# Changing a nanobody against molybdopterin synthase subunit MoaD

The target, MoaD from Arachidicoccus: MNAEAEVLFFGNLTEVTGESSIRLWDVEDTDSVEQIVLNRYPELRKQMYLIALDRQLIHTNRLLKNNHTIAFMPPFSGG

The starting nanobody, numbered sequentially along its chain: QVQLVESGGGLVQAGGSLRLSCAVSGRTSSVNVMGWFRQAPGKEREFVAGIRWSGRRSYVADSAKGRFTISRDNAKNSVYLQMDSLKPEDTALYYCAANDRGVTSITIDEDFYNYWGQGTQVTVSS

The two are predicted to dock like this:
Amino acid sequence: MNAEAEVLFFGNLTEVTGESSIRLWDVEDTDSVEQIVLNRYPELRKQMYLIALDRQLIHTNRLLKNNHTIAFMPPFSGG
Amino acid sequence: QVQLVESGGGLVQAGGSLRLSCAVSGRTSSVNVMGWFRQAPGKEREFVAGIRWSGRRSYVADSAKGRFTISRDNAKNSVYLQMDSLKPEDTALYYCAANDRGVTSITIDEDFYNYWGQGTQVTVSS
Repeated sequence: MNAEAEVLFFGNLTEVTGESSIRLWDVEDTDSVEQIVLNRYPELRKQMYLIALDRQLIHTNRLLKNNHTIAFMPPFSGG
Repeated sequence: QVQLVESGGGLVQAGGSLRLSCAVSGRTSSVNVMGWFRQAPGKEREFVAGIRWSGRRSYVADSAKGRFTISRDNAKNSVYLQMDSLKPEDTALYYCAANDRGVTSITIDEDFYNYWGQGTQVTVSS
């Protein structure tokens, strides 16, 4: 069985990707999700972002054990 | 306050190798992303490689992919750029840079790095 992830983009990142959300299949960890996203939307490499797993900010790799939500957010919420 | 000091530059023949070091000191607790940039004479400064302190994620620009490797040593508060298979077009002043905003992204945009070293010269002869 494959882990599924819903990936959300917030703020200016929605304009960079052209998406508010995408769905990924067969993902094992948050580093893998980030790699897929950067390969699909290379302009994100010009952006600053934070990553949250199920509404919790992360700074290290996390295994995906079930279906998860992974958010890419700009560090400036008010801007 | 974060201070960055580069070292390891020099003159090397094409095909050779160099290892650049960047010693990081000061208030380092908020530094999560470090990068290497370079500026050749008459050109704009460009991204070479970046690394996340807190994780294993790194990124190397296409021009250096397969030839350069970025790494870190947390015990020494240092970041390294291993440069192999050097070409004359790698000749440049190499800068270490840091982003202290705690972000996840390794950005290629120099405007988002707020601490910079003085640079170390790399010269690759044919």

All structures and effects on binding described here were computed with a model, and none was measured.

## Tyrosine in place of Arg101, alanine in place of Ser105, glutamate in place of Ile106 and Phe112

These changes lay in the nanobody's CDR3 loop. Arg101, Ser105 and Phe112 rested against target Met48, Ser105 also hydrogen-bonded to the backbone of target Gln47 and Tyr49, and Ile106 grazed target Arg45. The calculation strongly disfavored the variant and could not place it reliably. Losing the serine hydroxyl and putting charge near Met48 may both have hurt. The starting design remained the running best.

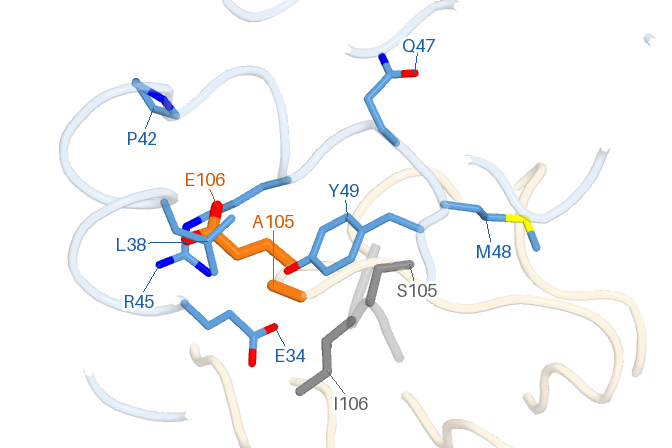
Ala105 and Glu106, laid onto the earlier pose near target Arg45, Met48 and Tyr49, with old side chains gray, new ones orange and target residues blue. Each close-up shows one of several predicted models, with close polar atoms joined by dashes; the text goes by what most predictions agree on, which may be fewer bonds.

## Threonine in place of Ser58, leucine in place of Asp109

Ser58, in CDR2, had no lasting target contact, while Asp109, in CDR3, brushed target Lys46. The result was a predicted gain, and both changes were kept. Thr58 stayed clear of the target, but Leu109 packed against Lys46. Lysine's hydrocarbon stem can support a nonpolar neighbor, which may have helped.

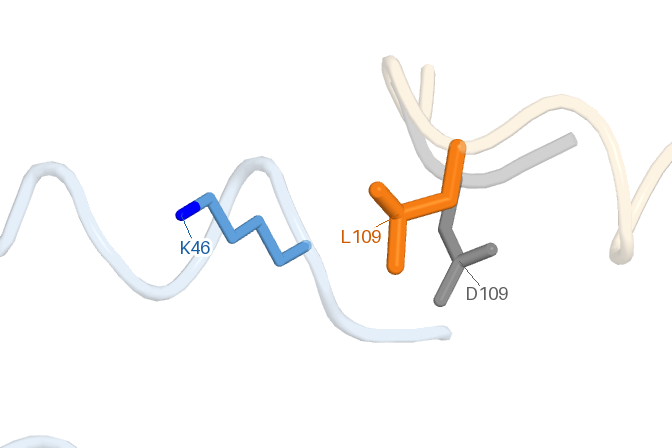
Leucine in place of Asp109, with target Lys46.

## Glutamate in place of Ser54, lysine in place of Arg101

Ser54, in CDR2, hydrogen-bonded to the backbone of target His59, and Arg101 lay against target Met48. The calculation favored this variant, which became the running best. Lys101 kept the Met48 contact, while Glu54 only skimmed target His59 and Thr60. These contacts did not explain the gain.

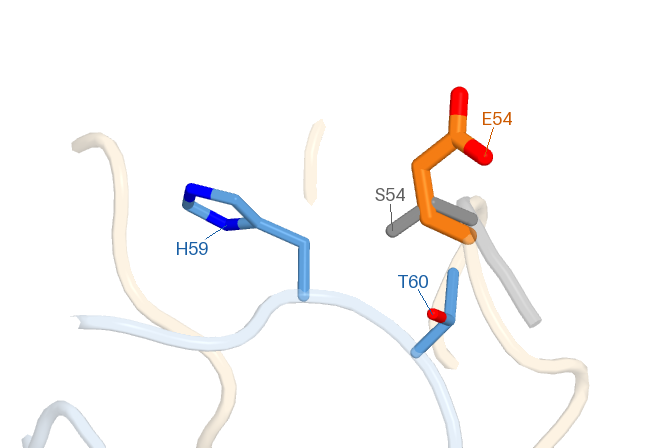
Glutamate in place of Ser54, with target His59 and Thr60.

## Tryptophan in place of Arg56, leucine in place of Arg57, proline in place of Gly102, arginine in place of Thr104

In CDR2, Arg56 had no stable partner, whereas Arg57 touched target Asp31, formed a salt bridge with Glu34 and hydrogen-bonded to Gln35. In CDR3, Gly102 grazed target Leu50, and Thr104 paired backbones with target Tyr49. A predicted gain followed, and all four changes were carried forward.

Arg104 kept that pairing, formed a salt bridge with target Asp31, packed against Tyr49, Ile51, His59 and Thr60, and hydrogen-bonded to the His59 backbone. Trp56 and Leu57 together covered target Asp29, Asp31, Ser32, Glu34 and Gln35; Pro102 made little contact. Glu54 gained contacts with target Thr60 and Asn61, though Ser105 lost its backbone pairing. Arginine's long stem and charged tip plausibly suited this partly nonpolar, partly acidic site, but no single change could be credited.

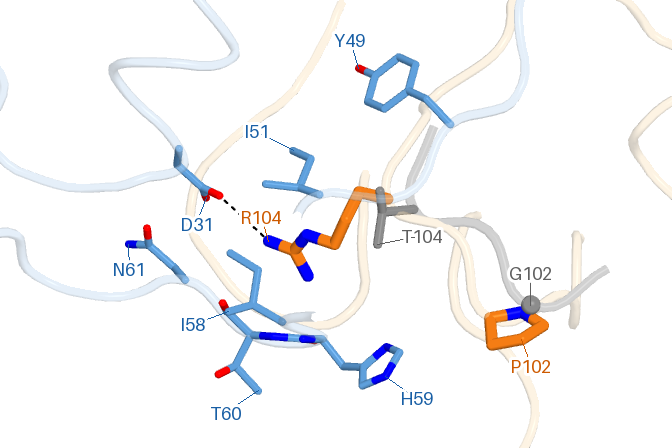
Arg104 and Pro102, with target Asp31, Tyr49, Ile51 and His59.

## Isoleucine in place of Leu57, lysine in place of Arg104

Leu57 lay against target Asp31, Glu34 and Gln35, and Arg104 linked target Asp31 with His59. The predicted loss was large, with no dependable pose, and the running best stood. Although charge and hydrophobicity were conserved, lysine offers fewer hydrogen bonds and isoleucine branches closer to the backbone; either could have mattered.

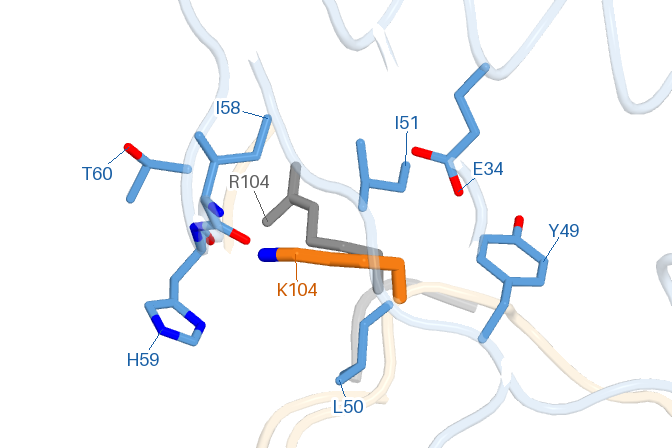
Lysine in place of Arg104, with target Tyr49, Ile51 and His59.

## Phenylalanine in place of Arg104, histidine in place of Leu109

Arg104 supplied a salt bridge to target Asp31, and Leu109 leaned on target Lys46. The variant was strongly disfavored by the calculation and dropped. Phe104 packed against target Ile51, Ile58 and His59 but lacked the salt bridge, and His109 hardly reached Lys46. Glu54 also lost target Asn61. Nonpolar packing apparently could not replace arginine's polar contacts.

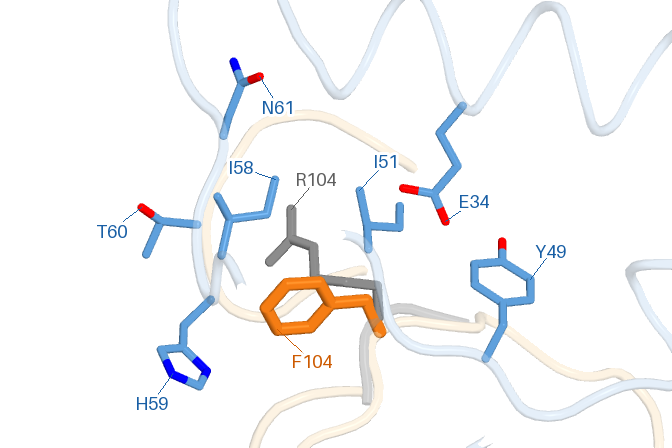
Phenylalanine in place of Arg104, with target Ile51, Ile58 and His59.

## Leucine in place of Arg104, alanine in place of Ser105

Arg104 bonded to target Asp31, Tyr49 and His59, and Ser105 to the Tyr49 backbone. This pair brought a large predicted loss and was set aside. Leu104 packed against target Ile51, Ile58 and His59, and Ala105 against Met48 and Tyr49, but their polar bonds were gone, a likely cause.

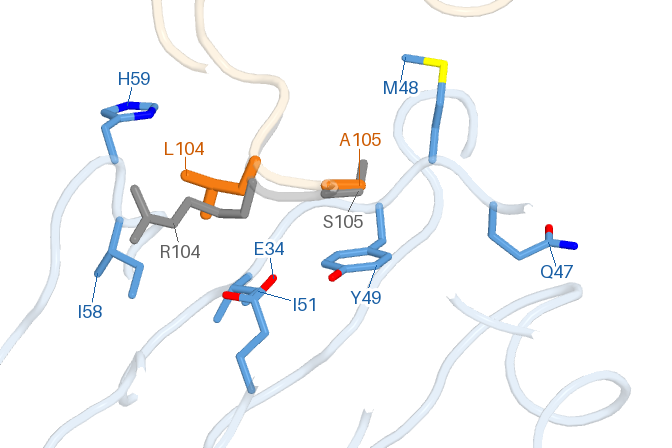
Leu104 and Ala105, with target Met48, Tyr49 and Ile51.

## Aspartate in place of Trp56, valine in place of Leu57, arginine in place of Pro102, lysine in place of Arg104

Trp56 and Leu57 covered the surface around target Asp31, Arg104 paired with its charge, and Pro102 brushed target Leu50 and His59. The calculation heavily disfavored the variant, leaving the running best unchanged. Asp56 lost steady contact, perhaps repelled by the acidic patch, and Val57 touched only Asp31. Arg102 added little, and Lys104 made no salt bridge, suggesting that positive charge alone was insufficient.

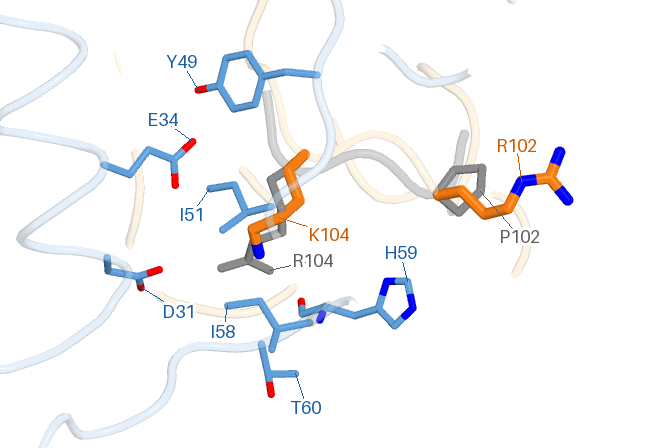
Lys104 and Arg102, with target Asp31, Tyr49 and Ile51.

## Threonine in place of Pro102 and Ser105

Pro102 lightly touched target Leu50 and His59; Ser105 sat against target Met48 and Tyr49. A large predicted loss ruled the variant out. Thr105 hydrogen-bonded to the backbone of target Gln47 and Tyr49 but no longer packed on Met48, nor did Lys101, while Thr102 remained peripheral. The extra methyl at 105, or the loss of proline's rigidity, may have shifted the loop.

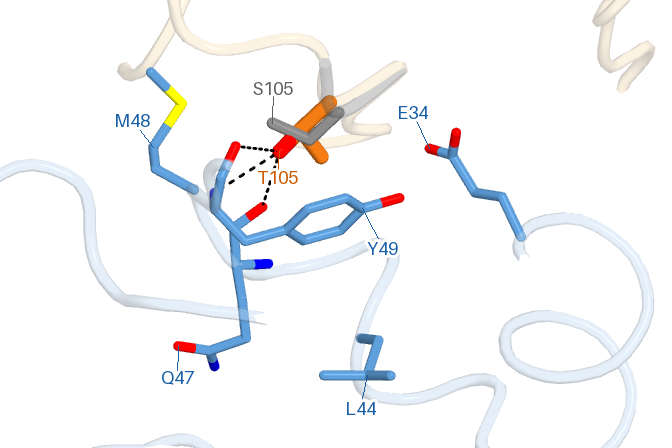
Threonine in place of Ser105, with target Gln47, Met48 and Tyr49.

## Leucine in place of Glu54 and Ser105, tyrosine in place of Lys101, aspartate in place of Thr107

Glu54, Ser105 and Thr107 hydrogen-bonded to the target backbone at Asn61, Tyr49 and Arg45, respectively, and Lys101 touched target Met48. Strongly disfavored by the calculation, the variant had no credible pose and was discarded. Removing several backbone-binding side chains together was a plausible cause.

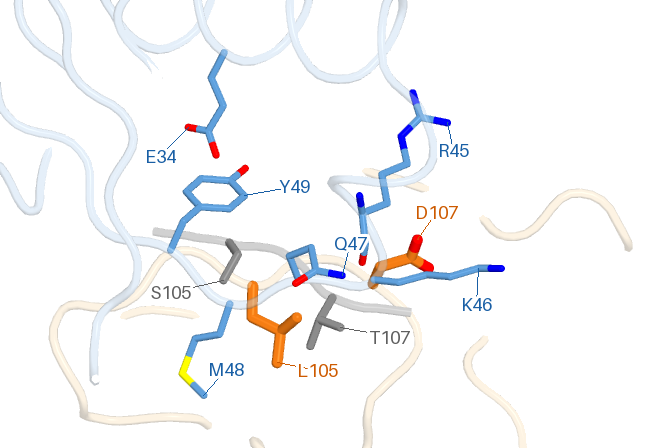
Leu105 and Asp107, with target Arg45, Met48 and Tyr49.

## Arginine in place of Trp56, aspartate in place of Tyr59, asparagine in place of Val103, alanine in place of Ser105

Trp56 covered target Asp29, Asp31, Ser32 and Gln35, and CDR2's Tyr59 met target Arg45. Val103 nestled against target Met48, Leu50 and Pro75, while Ser105 bonded to Tyr49. The outcome was a predicted loss, so the running best stayed. Asp59 gained a salt bridge to target Arg45, but Arg56 kept only a backbone hydrogen bond. Asn103 traded Leu50 and Pro75 for a bond to the Tyr49 backbone, which Ala105 lost. Thinner nonpolar packing may have outweighed the new bonds.

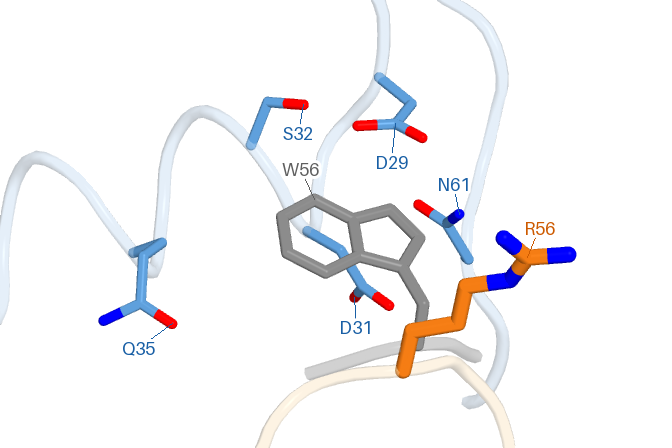
Arginine in place of Trp56, with target Asp29, Asp31 and Gln35.

## Glycine in place of Leu57, lysine in place of Arg104

Both original residues contacted target Asp31, with Leu57 extending over Glu34 and Gln35. The calculation found a large predicted loss and no trustworthy pose, so neither change was kept. Glycine removed a packing side chain. Lys104 had again accompanied a change at 57, leaving its own cost unresolved.

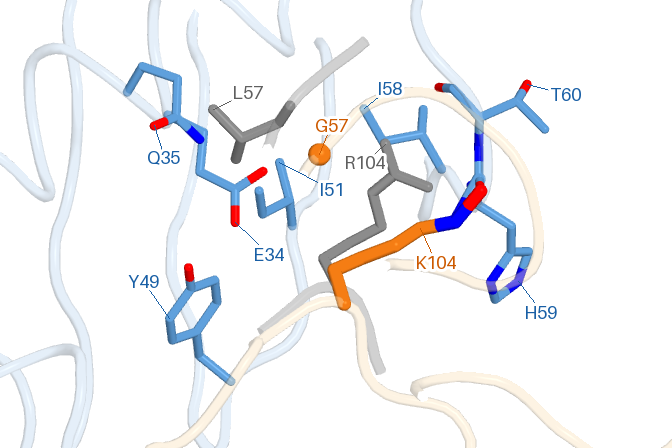
Lys104 and Gly57, with target Glu34, Gln35 and Tyr49.

## Serine in place of Gly55, phenylalanine in place of Leu57, serine in place of Asn99, leucine in place of Thr107

Gly55, in CDR2, grazed target Asp31 and Asn61, and Asn99, in CDR3, grazed Met48. Leu57 lay on the target's Glu34 helix, and Thr107 bonded to its Arg45 backbone. The variant was heavily disfavored by the calculation and abandoned. Phe57 additionally reached target Leu38, and Leu107 packed against Lys46, Gln47 and Met48; the serines contributed little. Hydrogen bonds to target Asp29, Asp31, Arg45 and Asn61 disappeared, which the added packing seemingly could not offset.

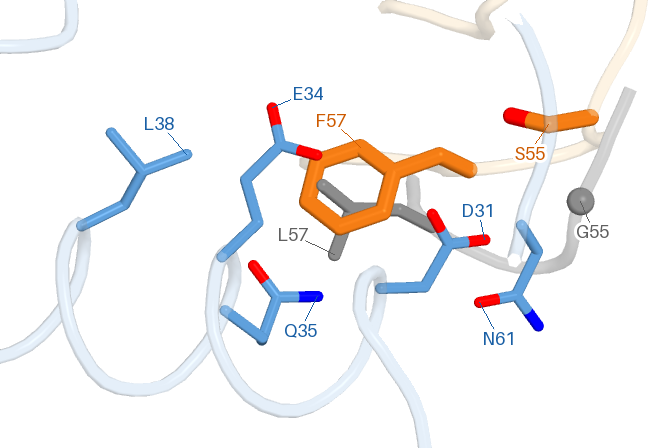
Phe57 and Ser55, with target Asp31, Glu34, Gln35 and Leu38.

## Isoleucine in place of Val103, tyrosine in place of Leu109

Val103 contacted target Met48, Leu50 and Pro75, and Leu109 contacted Lys46. The changes gave a large predicted loss and were rejected. Both larger residues kept those partners, though Glu54 lost packing on target Asn61 and Lys101 on Met48. The contacts offered no clear explanation for so steep a fall.

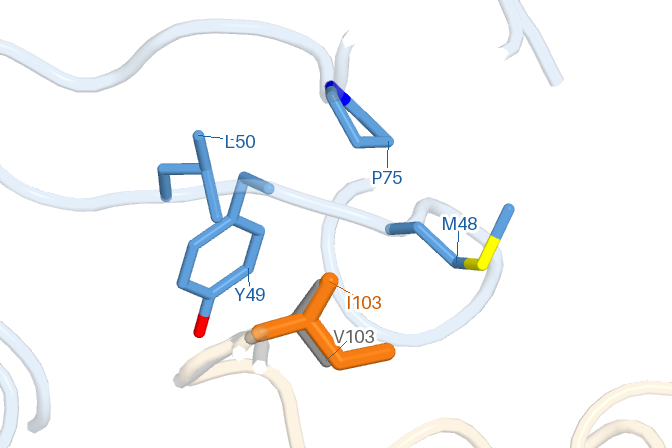
Isoleucine in place of Val103, with target Met48, Leu50 and Pro75.

## Asparagine in place of Trp56, isoleucine in place of Tyr59, valine in place of Asn99, aspartate in place of Leu109

Trp56 spread across the surface around target Asp31, Tyr59 packed against target Arg45, Asn99 skimmed Met48, and Leu109 rested on Lys46. This variant was favored by the calculation and became the running best. Asn56 kept only a backbone hydrogen bond to Asp31, and the other new residues made glancing contacts. Ser105, however, regained its backbone pairing with target Tyr49. Better seating of CDR3 may have compensated, and the earlier packing by Trp56 and Leu109 appeared dispensable.

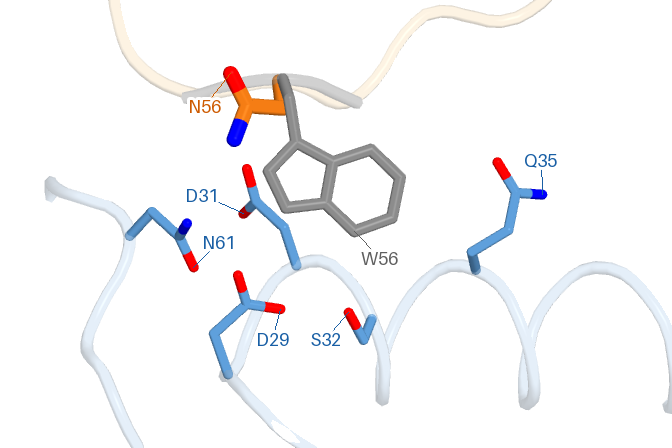
Asparagine in place of Trp56, with target Asp29, Asp31 and Gln35.

## Lysine in place of Arg52, histidine in place of Leu57, tyrosine in place of Ile59, valine in place of Ser105

Arg52, in CDR2, formed salt bridges with target Asp31 and Glu34. Leu57 touched target Glu34 and Gln35, Ile59 brushed Leu38, and Ser105 bonded to Tyr49. A large predicted loss, without a reliable pose, left the running best in place. Valine lacks serine's hydroxyl, and lysine may have spanned the acidic pair less well.

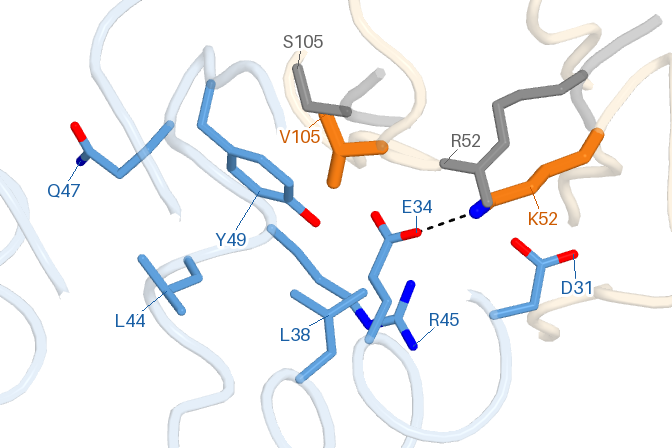
Val105 and Lys52, with target Asp31, Glu34 and Tyr49.

## Glutamine in place of Arg52, aspartate in place of Glu54, lysine in place of Leu57, proline in place of Ile106

Arg52 and Leu57 both met target Glu34, Glu54 reached target Thr60 and Asn61, and Ile106 grazed Arg45. The calculation strongly disfavored the variant, which had no settled pose and was not kept. Glutamine removed the charge behind Arg52's salt bridges, and proline may have distorted CDR3.

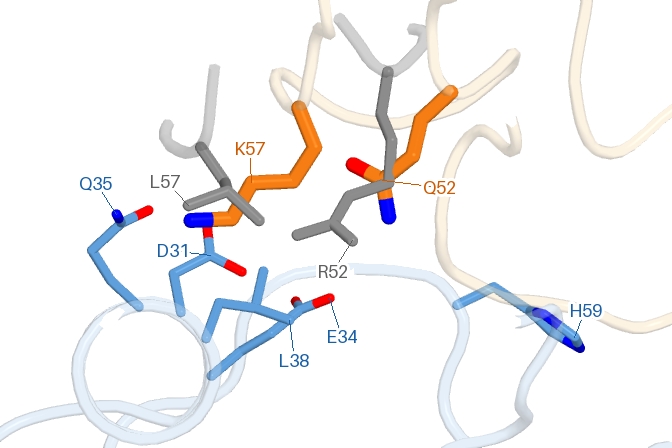
Lys57 and Gln52, with target Asp31, Glu34 and Gln35.

## Isoleucine in place of Leu57, leucine in place of Ile106 and Ile108, tyrosine in place of Phe112

Leu57 packed against target Glu34 and Gln35, and Ile106 lightly met Arg45. Ile108 paired backbones with target Arg45 and touched Lys46, while Phe112 lay on Met48. These conservative changes produced a large predicted loss and no dependable pose, so the running best held. Side-chain shape probably mattered, though the responsible position was unclear.

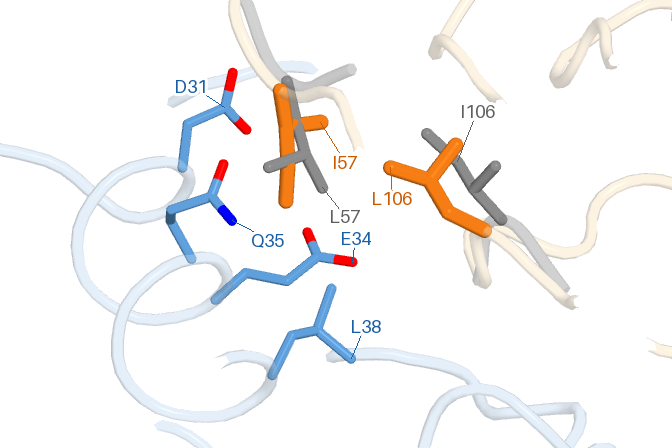
Ile57 and Leu106, with target Glu34, Gln35 and Leu38.

## The resulting design and what the predictions favor

The best design overall was the variant that introduced Asn56, a large predicted gain over the start with a confidently modelled interface. It carried Glu54, Asn56, Leu57, Thr58, Ile59, Val99, Lys101, Pro102 and Arg104, with position 109 back to aspartate.

Its sequence: QVQLVESGGGLVQAGGSLRLSCAVSGRTSSVNVMGWFRQAPGKEREFVAGIRWEGNLTIVADSAKGRFTISRDNAKNSVYLQMDSLKPEDTALYYCAAVDKPVRSITIDEDFYNYWGQGTQVTVSS

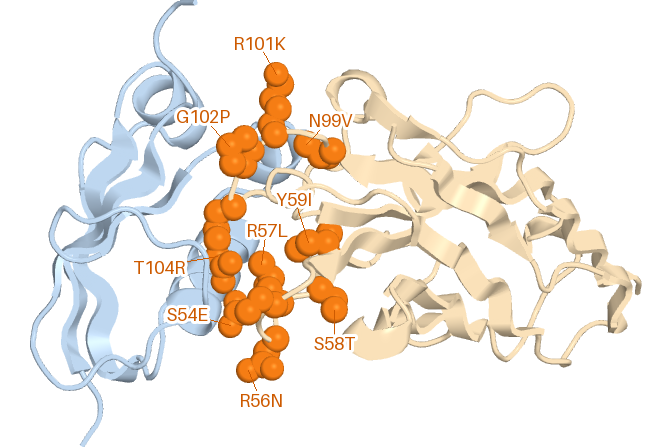
The whole final complex, with the target pale blue, the binder pale orange and side chains differing from the start as orange spheres.

Since changes always came in groups, individual preferences remained inferences. The predictions favored nanobody arginines at 52 and 104 facing the target's acidic Asp31 and Glu34, leucine at 57 against that helix, and glutamate at 54 reaching Asn61. They favored backbone pairing from nanobody positions 104, 105 and 108 to target Tyr49 and Arg45, supported by the small hydroxyl side chains of Ser105 and Thr107. Nanobody Val103, Phe112 and the stem of Lys101 supplied nonpolar cover for target Met48, while positions 56 and 109 accepted quite different side chains.

The calculation disfavored every variant that replaced Arg52, Leu57, Arg104 or Ser105, even conservatively. For this target, the predictions favored preserving those shapes and avoiding the exchange of backbone hydrogen bonds or arginine salt bridges for extra hydrophobic bulk.